Mutating a nanobody against a Treponema Hpt domain protein

The target is an Hpt domain-containing protein from Treponema sp.

Target sequence: MNSKNFYDSIGGSYEEVMQRLGNDSLIERFVKMFPSDESYMNLCKAMEDKNWGEVFGASHTLKGICANLSFKNLYEAASTLTEDVRNGSPSPSVEEYFNKVCAEYKIVMDALKSEGVA

Starting nanobody, numbered sequentially like the target: EVQLVESGGGLVQAGGSLRLSCAASGFIYGITLMTWYRQAPGKEREWVAAIFSNYMAAYADSVKGRFTISRDNSKNTVYLQMNSLKPEDTAVYYCNVRILREPYGSEEYWGQGTQVTVSS

Every structure and binding outcome here comes from prediction, and nothing was measured.

The first trial, T32Y+Y55G, was predicted to bind better than the starting nanobody, and both mutations were kept. In CDR1, T32 had only grazed the target's R20. The larger tyrosine packed against target R20 and L21 and hydrogen-bonded to the backbone of N68. Position 55 in CDR2 had no steady contact before or after. The tyrosine's reach may explain the gain, though the mutations were not tested separately.

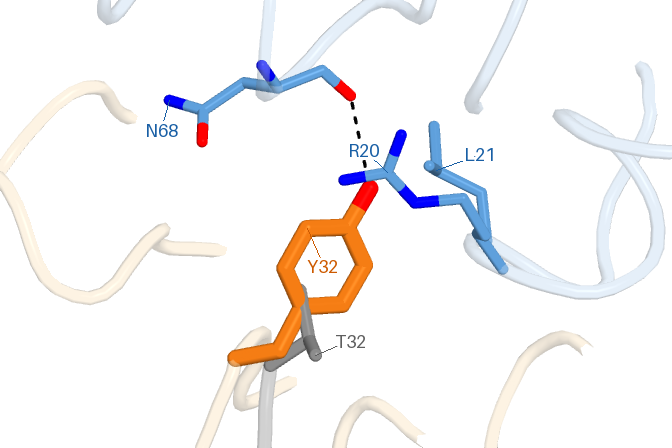
T32Y near target R20, L21 and N68, with the old side chain gray, the new one orange and target residues blue. These views use one predicted model apiece and draw its polar contacts as dashes; a bond that most other predictions lack is treated as absent in the text.

L33K+A57F was predicted to be very damaging and was dropped. L33 in CDR1 had packed on target L21, while A57 in CDR2 had brushed F30 and M33. The variant could not be placed on the target with confidence, so a charge in a greasy patch or an oversized ring can only be suspected.

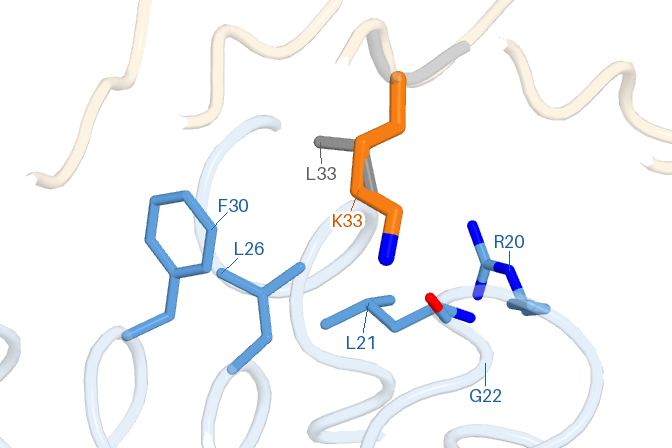
L33K laid onto the earlier design's pose, with target R20, L21, G22, L26 and F30.

A50V+G105H was predicted to bind far worse than the best design so far. Valine kept the CDR2 alanine's packing on target L26 and F30, while histidine lost the CDR3 glycine's faint touch on Q19 and R20. The nanobody's Y32 and R98 both came off target L21, suggesting that extra bulk shifted the fit.

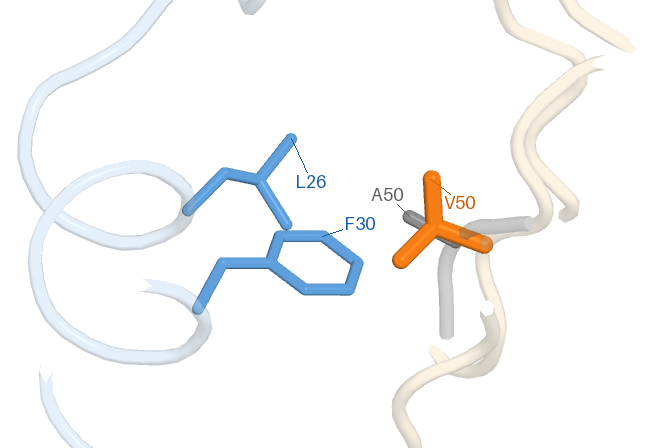
A50V beside target L26 and F30.

L33M+E102I+Y104R was expected to hurt. Methionine still packed on target L21, but isoleucine could not replace the salt bridge from E102 in CDR3 to target R20. R104 lost the tyrosine's light touch on target Q19. Removing an acid and adding a base near a target arginine was plausibly unfavorable.

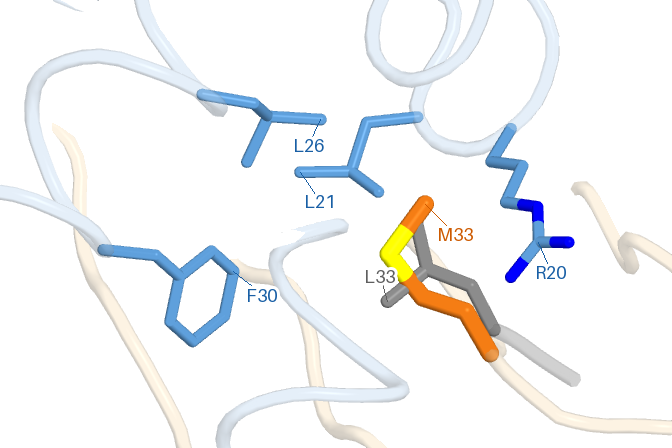
L33M with target R20, L21, L26 and F30.

The prediction for Y59R+R98K was worse binding. Position 59 in CDR2 kept its backbone hydrogen bond to target R29. In CDR3, R98 had hydrogen-bonded to the backbone of target Q19 and R20, whereas lysine merely packed on R20 and L21. Arginine's broader, hydrogen-bonding tip may suit this spot better, though either mutation could be responsible.

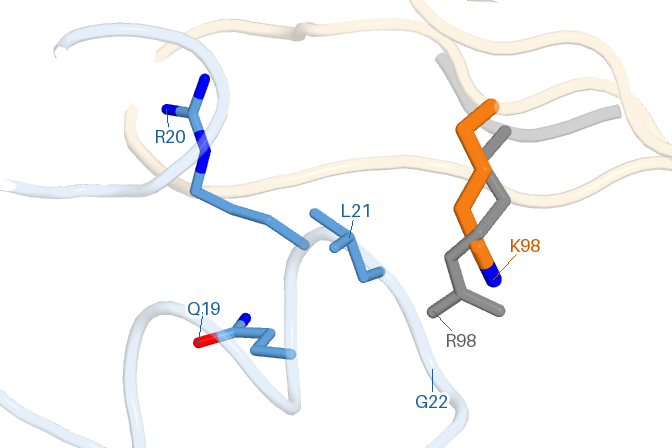
R98K with target Q19, R20, L21 and G22.

L33Y+E102D was predicted to be deleterious. Tyrosine packed on target L21 as leucine had. Aspartate kept the negative charge but lost the salt bridge to target R20, perhaps because it is shorter than glutamate. The nanobody's Y32 also let go of target L21 and N68.

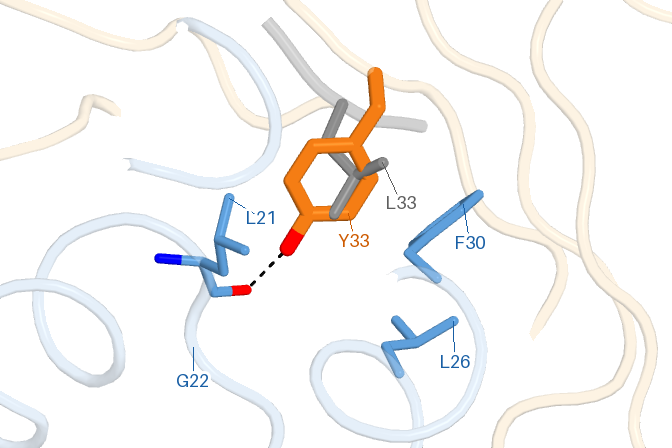
L33Y with target L21, G22, L26 and F30.

On its own, A57T was predicted to bind worse. Threonine skimmed target F30 and M33 just as alanine had, so the contacts do not explain the loss.

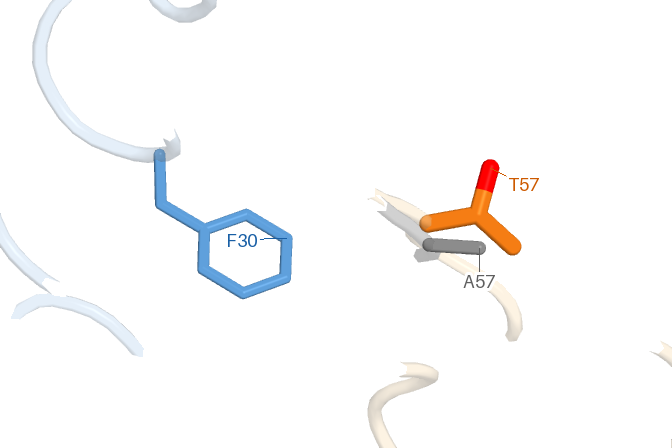
A57T near target F30.

A57T+S106A was predicted to be strongly harmful. S106 in CDR3 had hydrogen-bonded to the backbone of target Q19 and R20, and alanine, lacking a hydroxyl, only grazed Q19. The nanobody's R98 also lost its bond to R20. Since this fared worse than A57T alone, the serine seems to have mattered in this setting.

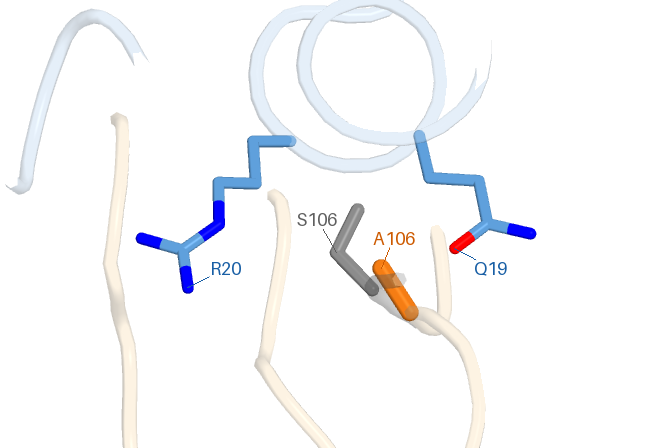
S106A beside target Q19 and R20.

A57E+S106Y was expected to hurt binding. Glutamate made only the same faint contacts as alanine. Tyrosine packed on target Q19 and R20 and hydrogen-bonded to R20, but the serine's bonds to their backbone were gone. The best design so far still carried only T32Y+Y55G.

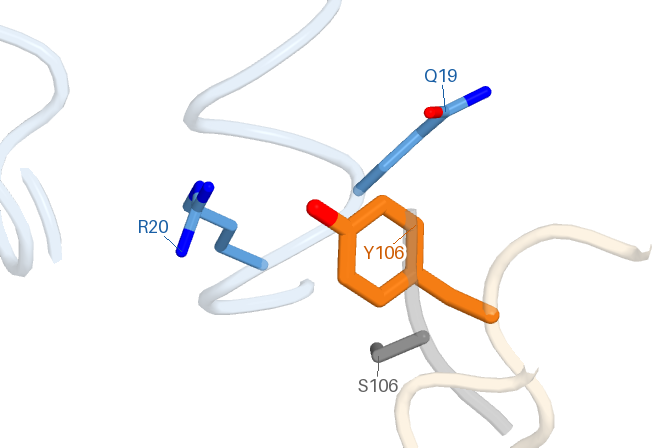
S106Y beside target Q19 and R20.

I31P was predicted to be beneficial and was carried forward. Neither residue at this CDR1 position touched the target steadily. Elsewhere, the nanobody's L33 gained packing on target F30 and its Y104 on E16, while Y32 lost its contacts with R20, L21 and N68. Proline restricts the backbone, so it may have helped by reshaping the loop.

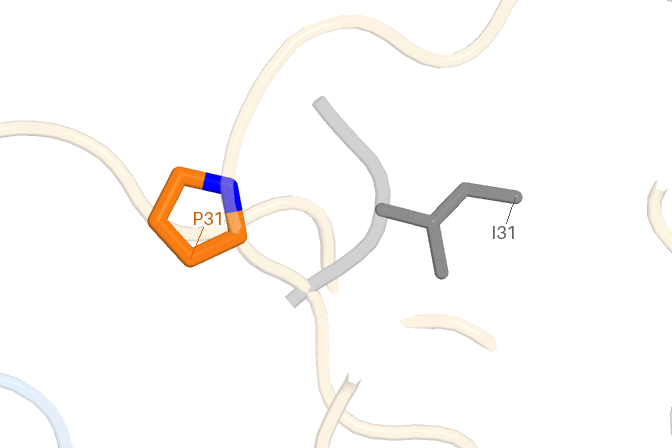
I31P, with the old binder laid onto the new pose and no target residue close enough to draw.

Y104W was predicted to be neutral and was not kept. The CDR3 tyrosine had packed only on target E16, while tryptophan also reached R20, A67, S70, K72 and Y75. A wider footprint did not by itself improve the prediction.

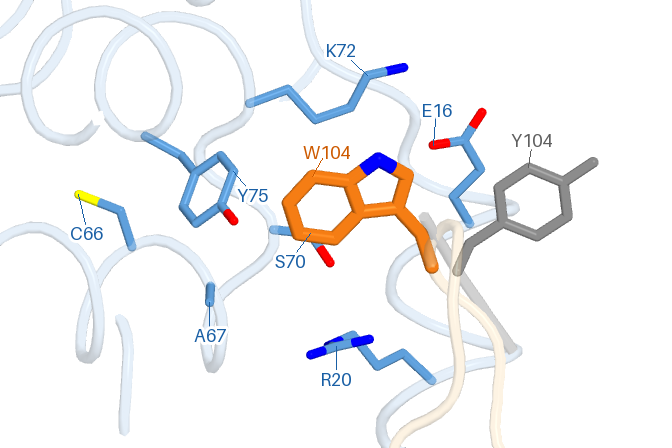
Y104W among target E16, R20, C66, A67, S70, K72 and Y75.

With F52L, the nanobody was predicted to bind worse. F52 in CDR2 had nestled among target L21, F30, N68 and L69. Leucine held only F30 and N68, probably because it could not fill this largely hydrophobic site as the flat ring did.

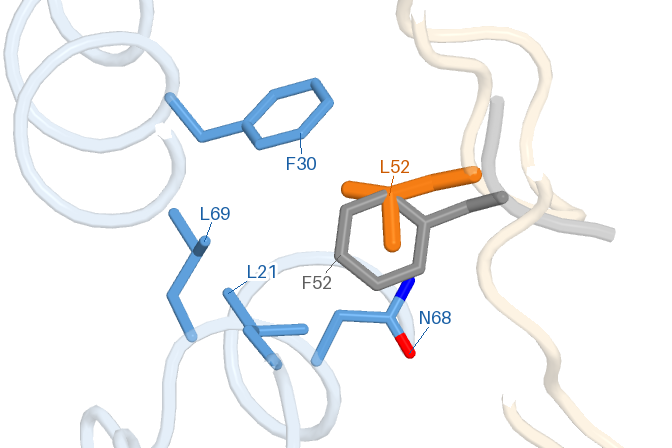
F52L among target L21, F30, N68 and L69.

F52Y was predicted to be highly damaging. Tyrosine also lost target L21 and L69, although it differs from phenylalanine by just a hydroxyl. Together with the leucine result, this suggests a site that needs a full ring but has no place for a polar tip.

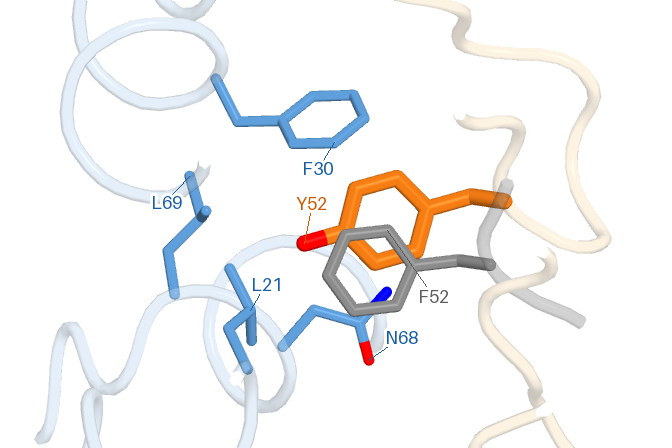
F52Y among target L21, F30, N68 and L69.

Y104W+S106A was predicted to be tolerated, with no gain, and was set aside. Tryptophan spread over target R20, A67, S70, K72 and Y75. Alanine still packed on R20 but lost the serine's hydrogen bonds. Y104W alone had fared about the same, so the serine's importance appears to depend on the surrounding design.

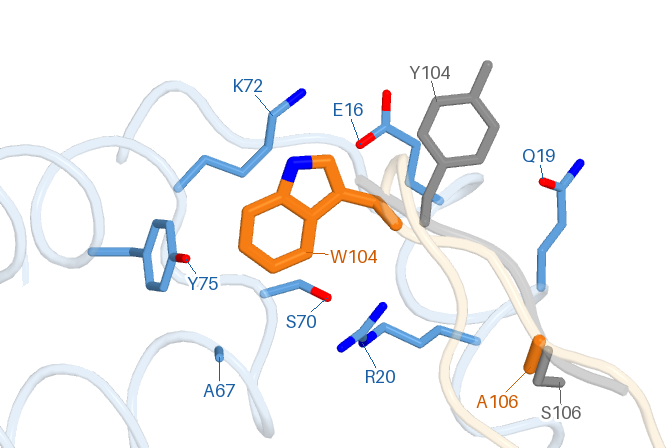
Y104W+S106A with target E16, Q19, R20, A67, S70, K72 and Y75.

R101L+P103D+Y104W, all in CDR3, was predicted to bind better and became the best design so far. Leucine kept the backbone hydrogen bond from position 101 to target R20, aspartate lost the proline's faint touch on it, and tryptophan made its broad contacts again. The nanobody's G105 gained a backbone hydrogen bond to R20. As Y104W alone was neutral, the gain seems to need one or both of its partners, perhaps because they made the loop less positive near R20.

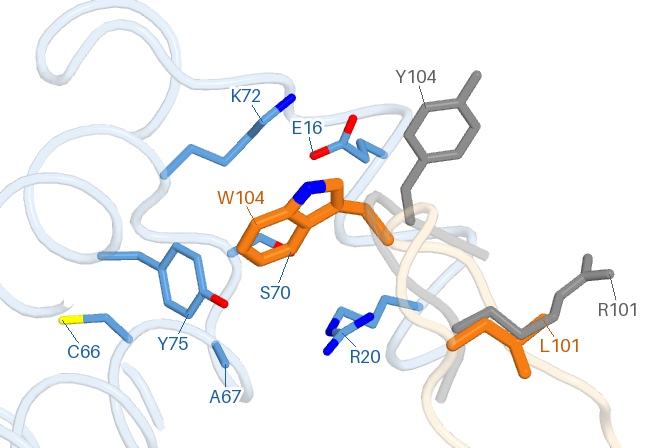
Y104W and R101L with target E16, R20, C66, A67, S70, K72 and Y75.

T35M+M56L was expected to hurt badly. Position 35 in CDR1 only brushed target L26 either way. M56 in CDR2 had packed on target F30 and L69, but leucine lay against M33 instead. The nanobody's L33, W47 and A50 lost contacts with target L21, S25 and L26, respectively, suggesting a displaced core that new contacts from N54 did not make up for.

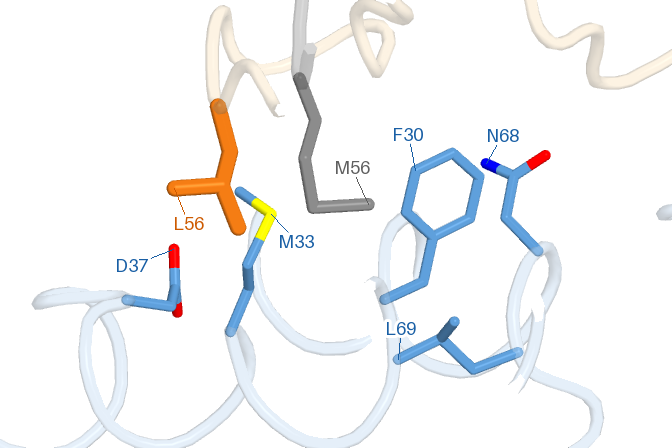
M56L with target F30, M33, D37, N68 and L69.

N54Y was predicted to be harmful. The CDR2 asparagine had lightly touched target I65 and N68, while tyrosine packed on G64. The nanobody's W104 came off target R20, so accommodating the ring may have disturbed the fit elsewhere.

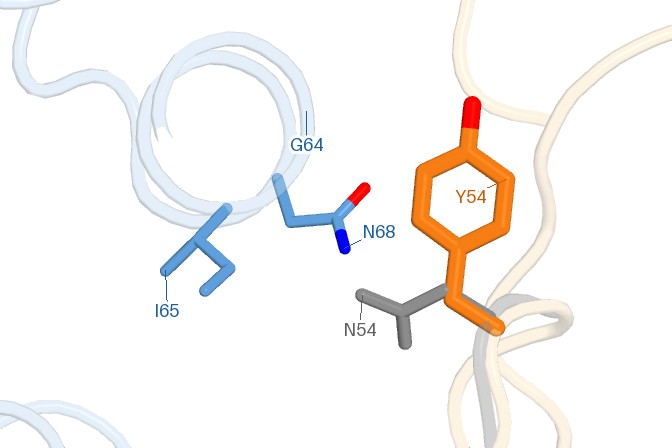
N54Y near target G64, I65 and N68.

For L100G+S106P, the prediction was far worse binding. Glycine removed the packing of L100, in CDR3, on target R20. Proline still touched R20 but lost the serine's hydrogen bonds, and the nanobody's G105 lost its bond to R20 too. Both mutations alter backbone flexibility and may have distorted the loop.

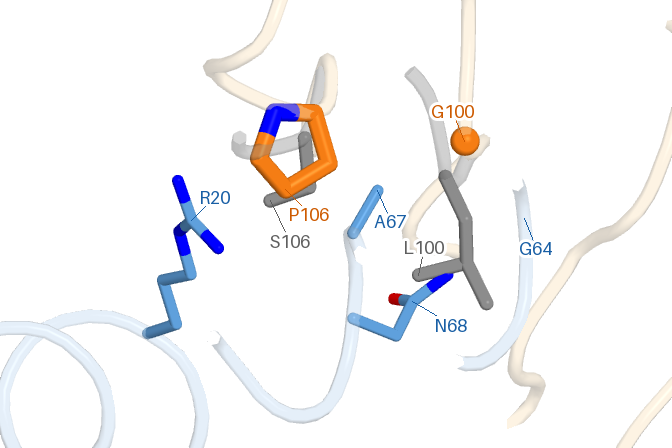
S106P and L100G, with the old binder laid onto the new pose, near target R20, G64, A67 and N68.

Y59F was predicted to be harmless but no better, and was not kept. The hydrogen bond to target R29 survived, as it comes from the nanobody's backbone and does not need the tyrosine hydroxyl.

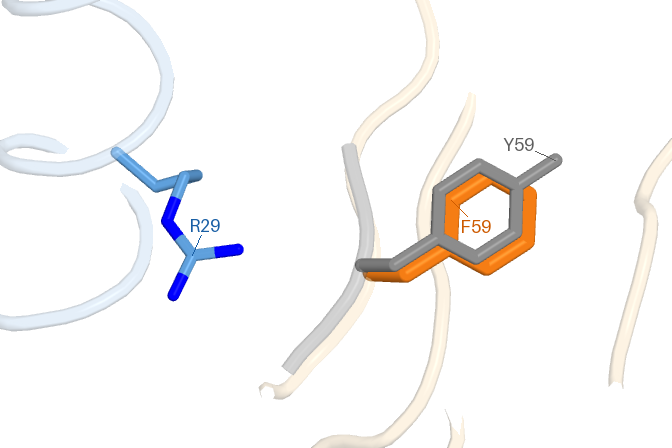
Y59F beside target R29.

The best design overall carried I31P+T32Y+Y55G+R101L+P103D+Y104W. It was predicted to bind far better than the start, with a confidently modelled interface.

Final sequence: EVQLVESGGGLVQAGGSLRLSCAASGFIYGPYLMTWYRQAPGKEREWVAAIFSNGMAAYADSVKGRFTISRDNSKNTVYLQMNSLKPEDTAVYYCNVRILLEDWGSEEYWGQGTQVTVSS

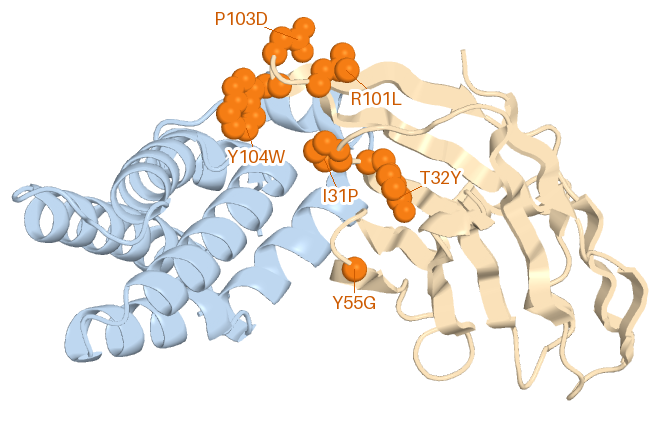
The final complex, with the target pale blue, the binder pale orange and side chains that differ from the start as orange spheres.

The predictions favor a close, nonpolar fit over the target's L21, L26, F30 and L69, supplied by the binder's L33, W47, A50, F52, M56 and A58. Phenylalanine at 52 has the clearest support, since both leucine and tyrosine did worse. At the edge, binder W47 hydrogen-bonds to target S25 and D61 forms a salt bridge with R29, while either tyrosine or phenylalanine serves at 59.

Around target Q19 and R20, the predictions favor a CDR3 with arginine at 98, leucine at 100 and serine at 106, although alanine there was tolerated in one setting. Backbone hydrogen bonds from 101 and 105 add to that hold. Tryptophan at 104 covers the patch toward target Y75, but was favored only alongside L101 and D103. In CDR1, proline at 31 was favored without any steady contact of its own.

The predictions argue against tyrosine at 54 and against enlarging A57. More tentatively, since these mutations came with others, they disfavor replacing L33, A50, M56 or E102, and putting glycine at 100 or proline at 106.